Engineer: The target is an ArsR family transcriptional regulator, possibly one domain of it: MSESVYKALADATRRRILKLLGERPMTAGEIAEKFSLAKSTLSGHFMVLKNADLIQEERRGATIVYSLNLSVVDETMAALMDLFKVGKSSSMEEPELS

The starting antibody Fv, with heavy (HC) and light (LC) chains each numbered sequentially, is: VH: QVQLQESGPGLVKPSETLSLTCTVSGFSVSDYLWHWVRQAPGKGLEWLGVILEGFLRSYNTPFTSRLTISVDTSKNQFSLKLSSVTAADTAVYYCARLSLSQRNHWGQGTLVTVSS VL: EIVLTQSPDFQSVTPKEKVTITCRASQSVRNSLHWYQQKPDQSPKLLIKHGSTLESGIPSRFSGSGSGTDFTLTINSLEAEDAATYYCQQSYNSVVTFGQGTKLEIK

The predicted pose of the binder on its target:
Amino acid sequence: MSESVYKALADATRRRILKLLGERPMTAGEIAEKFSLAKSTLSGHFMVLKNADLIQEERRGATIVYSLNLSVVDETMAALMDLFKVGKSSSMEEPELS
Amino acid sequence: QVQLQESGPGLVKPSETLSLTCTVSGFSVSDYLWHWVRQAPGKGLEWLGVILEGFLRSYNTPFTSRLTISVDTSKNQFSLKLSSVTAADTAVYYCARLSLSQRNHWGQGTLVTVSS
Amino acid sequence: EIVLTQSPDFQSVTPKEKVTITCRASQSVRNSLHWYQQKPDQSPKLLIKHGSTLESGIPSRFSGSGSGTDFTLTINSLEAEDAATYYCQQSYNSVVTFGQGTKLEIK
Repeated sequence: MSESVYKALADATRRRILKLLGERPMTAGEIAEKFSLAKSTLSGHFMVLKNADLIQEERRGATIVYSLNLSVVDETMAALMDLFKVGKSSSMEEPELS
Repeated sequence: QVQLQESGPGLVKPSETLSLTCTVSGFSVSDYLWHWVRQAPGKGLEWLGVILEGFLRSYNTPFTSRLTISVDTSKNQFSLKLSSVTAADTAVYYCARLSLSQRNHWGQGTLVTVSS
Repeated sequence: EIVLTQSPDFQSVTPKEKVTITCRASQSVRNSLHWYQQKPDQSPKLLIKHGSTLESGIPSRFSGSGSGTDFTLTINSLEAEDAATYYCQQSYNSVVTFGQGTKLEIK
């Protein structure tokens, strides 16, 4: 897990954006309606989330929506569980080296 | 070792609801992303959806109105319900853990036939 | 929706030959593209993850390359047991898609 993912998760607004996107993909406008924040403030949060690859843009005709990156969500969950020894890490298979 | 096993009726009548359960052993169903994938006879793989209990539920676009995926933590299971089925829903149904940071695991698959 | 288009749909191949299968995404998926093998009457098996990373336990004759929109699976010296259908799969957003599949037969 990259340092950019840790940075992205350190902010409460960004964590709430991720929870909203867990329900469905949304436009920046739809997300802004859920917060009392200016769109320019949210733009900074989206940049941090995109730099971490936690969210991706998807075109739906002329509209752009944000969605979660399932690959990064999976990797992030596994890394955090390993860091905190949550679950039985002894039941995880290690990749073969070489 | 993680194992996944599909269970449910192999025959479902048109217009009814297809209901399948995946039993997970060797790992907690609450801890990762769990997927349903199907394959009509002689056809390719079709992803249906994914669940991460408490956080994420995502369905393939054609199925958003008919598909429900859920988790039963007490039984360590996750389930699929597909409503209003037709013959086009006849397929082998797989449950899977499509993890890229851990081992990828698939159930053996179960054939569901939609026929009157 | 991110559409994955594989080429070819079908290929009859000679053992020990090099085989190349391509997957093109309708938009960039960066390196969130993965390759699966499925033999008749079996569940799919992951071969390559993140475009080029060989899954543990997979023979080194399999390799993957590409990023963005164009990806290639290569089998450098085909063996008889490699007769199967191959799928690419993307996990770049919250909706997963598979390519339509490429069937390899030995002849």

Analyst: All structures and binding effects here are computed, and would take experiments to confirm.

Engineer: What does HC Y32I/R57Q/Q102V do to the starting design?

Analyst: Predicted binding is essentially unchanged, so it isn't kept. HC Ile32 still meets target Met81 but loses the tyrosine's contact with Ala78. HC Val102 gives up target Met92 and only grazes Ala78. HC Gln57 keeps the hydrogen bond to target Gly22, which joins the backbones and needs no particular side chain.

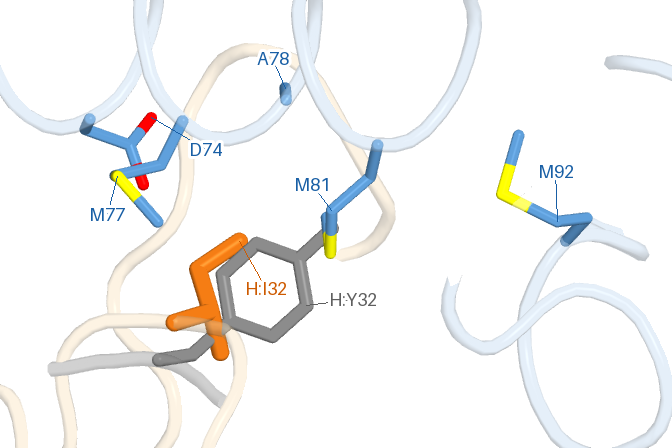
HC Y32I near target Ala78 and Met81, with the old side chain gray, the new one orange and target residues blue. Here and below, any dashes link polar atoms that lie close in one sampled model; the text counts only contacts that most of the models share.

Engineer: What about HC S58N with LC N93T?

Analyst: It is about as likely to bind, by the model, and the starting design remains the current lead. HC Ser58 has no steady contact, and asparagine merely brushes the target around Arg24. LC Thr93, like the asparagine it replaces, sits loosely near target Glu58 and Ser67.

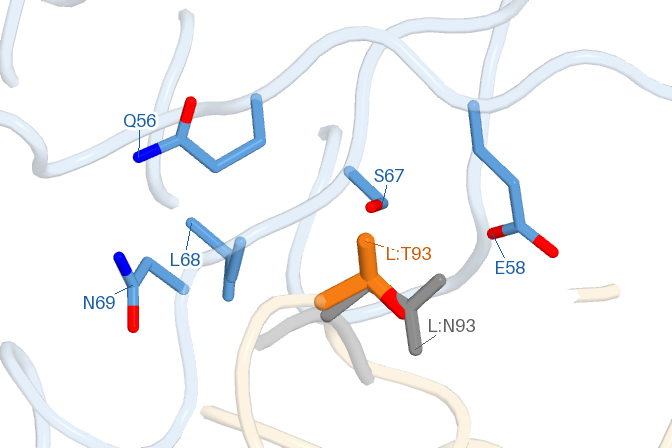
LC N93T beside target Glu58, Ser67 and Leu68.

Engineer: And HC D31E with LC N93S/V96T?

Analyst: Predicted binding holds level, so the current lead stays. HC Glu31 rests against target Met81 as aspartate does, and both new LC side chains make only faint contact. LC Ser91 gains a backbone hydrogen bond to target Leu70, while LC Tyr92 loses its bond to target Gln56, perhaps an even trade.

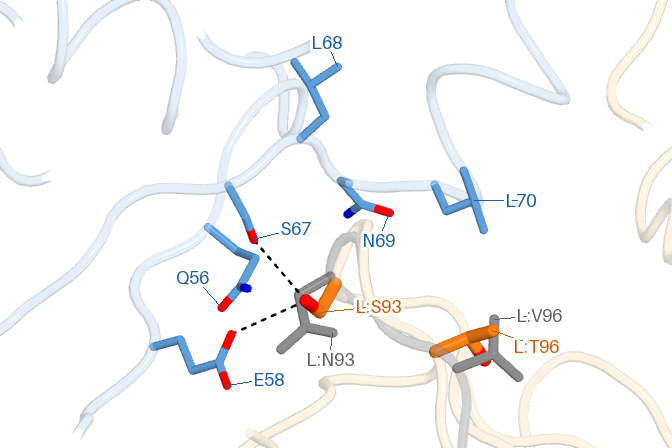
LC N93S/V96T with target Glu58, Ser67 and Leu70.

Engineer: How does HC F55Q/S101H fare?

Analyst: It is expected to be a weaker binder and is dropped. HC Phe55, in CDR-H2, lies against target Leu18, Lys19 and Leu68, whereas glutamine only skims Lys19 and Gly22. Removing an aromatic ring from those leucines is a plausible cost. However, HC position 101 also changes, shifting from target Glu75 to Ala78, so the cause isn't isolated.

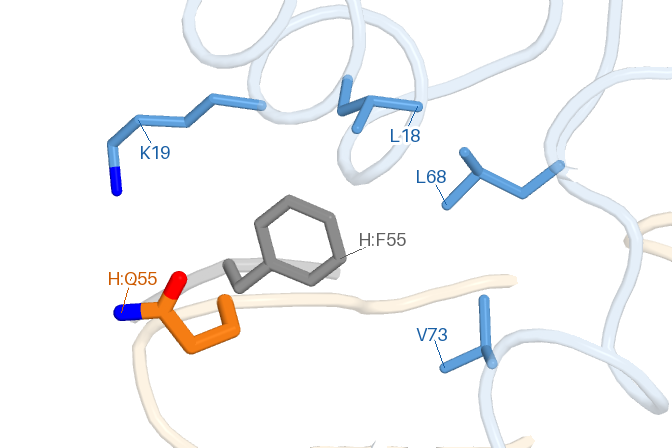
HC F55Q among target Leu18, Lys19 and Leu68.

Engineer: What happens with HC L56M and LC Y92F?

Analyst: The model sees no real difference, and neither is retained. HC Met56 reaches beyond target Gly22 to Leu68 and Leu70. LC Phe92 stays against target Gln56 but has no hydroxyl to hydrogen-bond with it. Elsewhere, HC Tyr32 loses target Ala78 and Met81, so gains and losses may cancel.

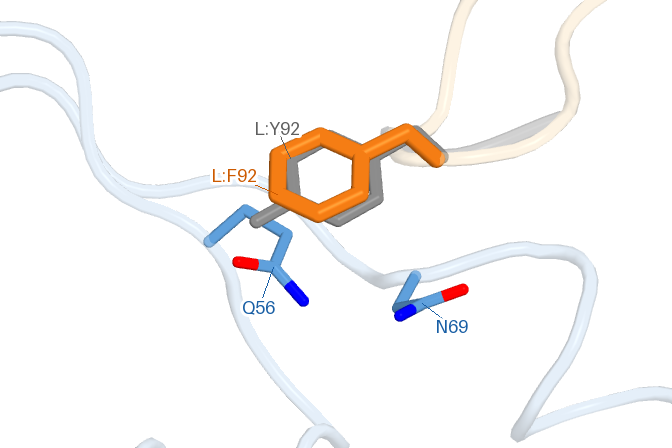
LC Y92F next to target Gln56 and Asn69.

Engineer: What about LC S91D/N93T?

Analyst: Predicted binding is improved, and this becomes the current lead. In CDR-L3, Ser91 hydrogen-bonds only to target Ser71, whereas Asp91 pairs its backbone with both Leu70 and Ser71. LC Thr93 settles against target Glu58, and LC Ser94 gains hydrogen bonds to target Ser67. The loop seems better seated as a whole. LC N93T brings no gain alongside HC S58N, which suggests that Asp91 or the combination matters.

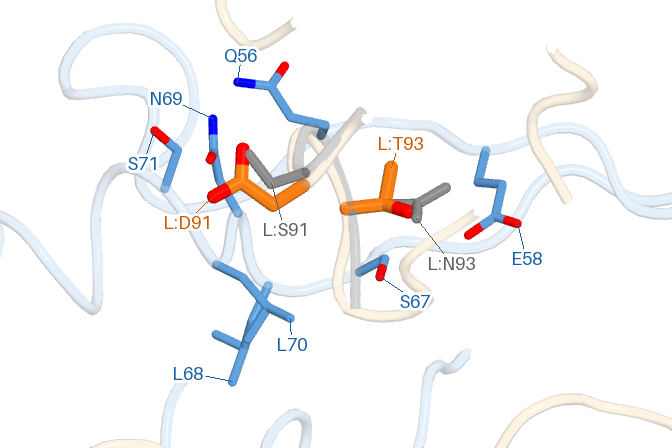
LC S91D/N93T with target Glu58, Ser67, Leu70 and Ser71.

Engineer: From there, what does HC H35F with LC S94Y give?

Analyst: That variant is less likely to bind, by the model, and is set aside. LC Tyr94 reaches target Arg24 and Pro25 and bonds to the backbone of Gly22 and Glu23. It sacrifices the serine's hydrogen bonds to target Ser67 and Leu68, which may be worth more. HC position 35 has no steady target contact either way, though an indirect effect is possible.

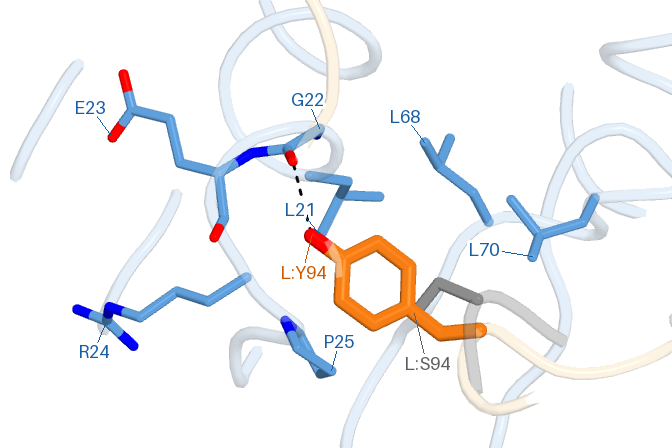
LC S94Y near target Gly22, Glu23, Arg24, Pro25 and Leu68.

Engineer: And LC H50N/Y92H?

Analyst: Expected binding is about the same, leaving the current lead in place. LC His50 only grazes target Ser71 and Glu75, so asparagine probably forfeits little by losing touch. LC His92 still leans on target Gln56 without the tyrosine's hydrogen bond, which again looks dispensable.

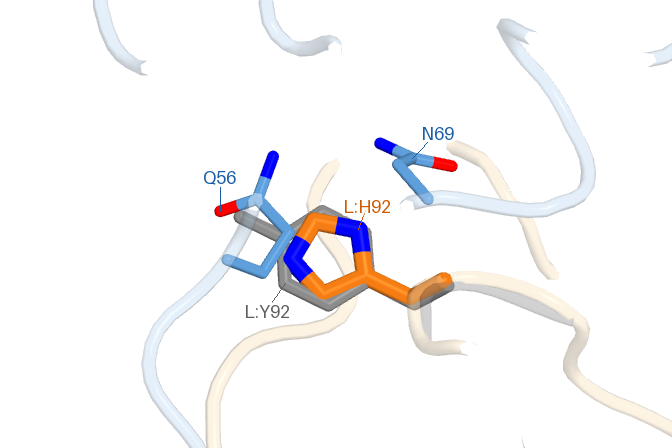
LC Y92H beside target Gln56 and Asn69.

Engineer: How about HC L100T with LC V95T?

Analyst: This is expected to be a stronger binder, and both mutations carry forward. HC Leu100, in CDR-H3, hardly reaches target Asp74 in the current lead, but Thr100 bonds to it through the backbone. LC Thr95 turns the valine's glancing contact with target Arg60 into a hydrogen bond. Threonine is about valine's size and adds a hydroxyl, which plausibly suits that charged neighbour. Either mutation could account for the gain.

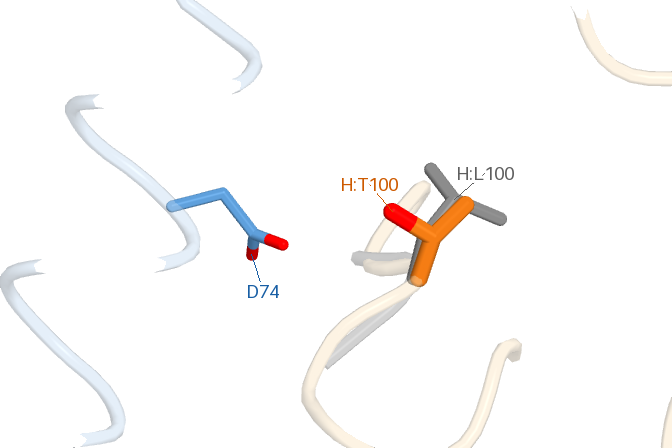
HC L100T next to target Asp74.

Engineer: What does HC Y32P/L56I do?

Analyst: It leaves predicted binding about where it is, and isn't adopted. HC Tyr32 here hydrogen-bonds to target Asp74 and touches Met77 and Met81, and proline loses all of that. HC Ile56 trades target Gly22 for Leu68, while HC Gly54 gains a backbone hydrogen bond to target Lys19. The contacts don't fully explain why the tyrosine is so little missed.

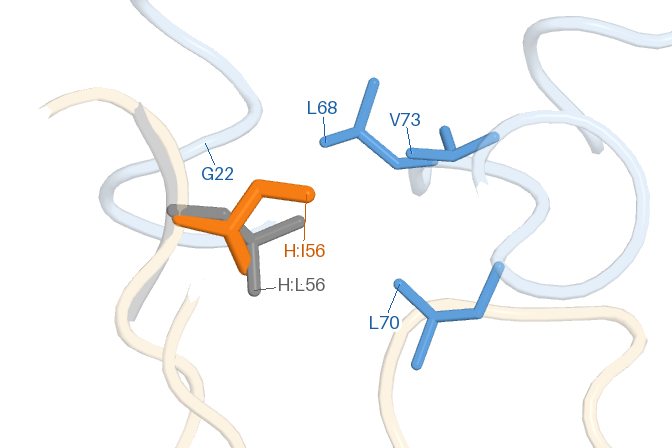
HC L56I with target Gly22, Leu68 and Leu70.

Engineer: And HC L56V/S58Q/S101Y?

Analyst: By the model it is more likely to bind, and it takes over as the current lead. HC Gln58 hydrogen-bonds to the backbone of target Leu21 and Gly22, apparently spanning a gap that serine and asparagine cannot. HC Val56 makes lighter contact than leucine, while HC Gly54 and Phe55 gain contacts with target Lys19 and Gly22, respectively. HC Tyr101 lies over target Asp74 and Glu75, giving up the serine's hydrogen bonds. The gain belongs to the set, and comes despite LC Asp91 now sitting near the similarly charged target Asp74.

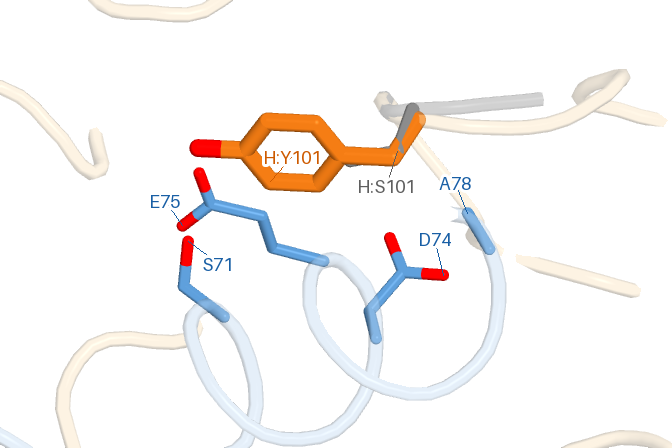
HC S101Y beside target Asp74 and Glu75.

Engineer: What comes of HC F55L/R57A with LC Y92F?

Analyst: Predicted binding is reduced, so the current lead stands. HC Leu55 loses the ring's contacts with target Leu18 and Leu68, and only brushes Lys19 and Gly22. HC Ala57 preserves the backbone bond to target Gly22, and LC Phe92 drops the hydrogen bond to target Gln56. Earlier variants tolerate changes at those two positions, so losing HC Phe55 is the likeliest cause. Hydrophobicity alone seems insufficient there without the ring's size and shape.

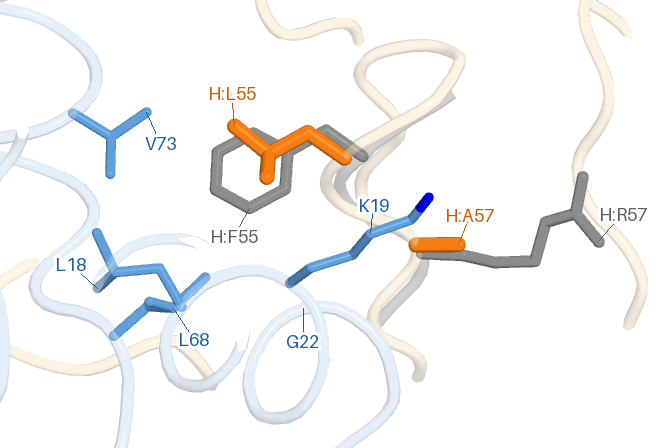
HC F55L/R57A among target Leu18, Lys19, Gly22 and Leu68.

Engineer: What about LC S32G/D91F?

Analyst: The model expects a weaker binder, and it is discarded. LC Gly32 lacks the serine's hydrogen bond to target Ser71. LC Phe91 contacts target Leu70, Ser71 and Asp74 and removes the like-charge pairing, but loses the aspartate's backbone bond to Leu70. LC Glu1 and Gln27 also lose their bonds to target Glu58 and Glu57. The ring may displace the light chain, or the missing serine may matter more.

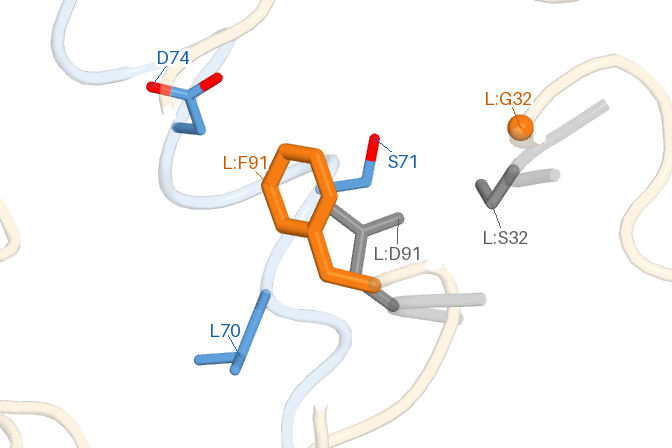
LC S32G/D91F with target Leu70, Ser71 and Asp74.

Engineer: How does HC Y101Q with LC T93R fare?

Analyst: It is far less likely to bind, by the model, and isn't kept. HC Gln101 retains target Asp74 and Glu75 and adds Ala78. Where LC Thr93 simply rests against target Glu58, arginine adds a salt bridge, plus hydrogen bonds to the target backbone at Glu57 and Leu70. However, LC Gln27 and Asp91 lose their own bonds to those same backbone sites. Arginine may disrupt its neighbours, but the contacts don't explain so large a drop.

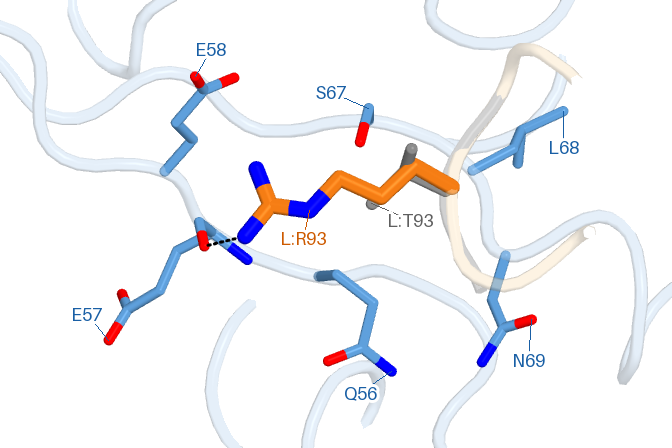
LC T93R near target Glu57 and Glu58.

Engineer: And HC Y32S/Y101A?

Analyst: Predicted binding is much the same, so the current lead remains. HC Ser32 loses target Met81 and only grazes Met77. HC Ala101 still touches target Asp74 and Glu75, and adds a backbone hydrogen bond to Asp74. Neither ring appears essential.

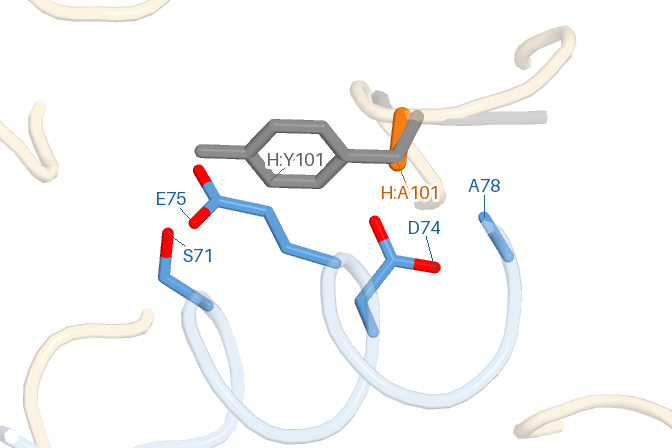
HC Y101A beside target Asp74 and Glu75.

Engineer: Which design comes out best overall?

Analyst: The one carrying HC L56V/S58Q/L100T/S101Y and LC S91D/N93T/V95T. It is expected to be a far stronger binder than the start, with a confidently modelled interface. Its sequence is: VH: QVQLQESGPGLVKPSETLSLTCTVSGFSVSDYLWHWVRQAPGKGLEWLGVILEGFVRQYNTPFTSRLTISVDTSKNQFSLKLSSVTAADTAVYYCARLSTYQRNHWGQGTLVTVSS VL: EIVLTQSPDFQSVTPKEKVTITCRASQSVRNSLHWYQQKPDQSPKLLIKHGSTLESGIPSRFSGSGSGTDFTLTINSLEAEDAATYYCQQDYTSTVTFGQGTKLEIK

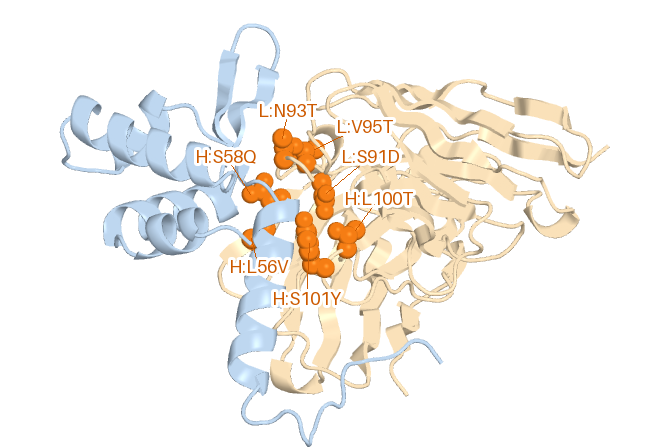
The final complex, with the target pale blue, the binder pale orange and the mutated side chains as orange spheres.

Engineer: What does this target want from a binder?

Analyst: In CDR-H2, the predictions favor phenylalanine at HC 55, against target Leu18, Lys19 and Leu68, and a long polar side chain at HC 58 to reach the target backbone. In CDR-L3, they favor compact polar residues: Asp91 along target Leu70 and Ser71, Thr93 against target Glu58, Ser94 bonded to target Ser67 and Leu68, and Thr95 bonded to target Arg60. LC Ser32 and the backbone of HC Thr100 add hydrogen bonds to target Ser71 and Asp74, respectively. HC 32, HC 56, HC 57 and LC 92 look tolerant, and HC 101 accepts alanine as well as tyrosine.

Since the mutations come in groups, each preference is an inference. The predictions argue against removing the ring at HC 55, and against bulky side chains at LC 91, 93 or 94, where new contacts come with the loss of existing backbone hydrogen bonds.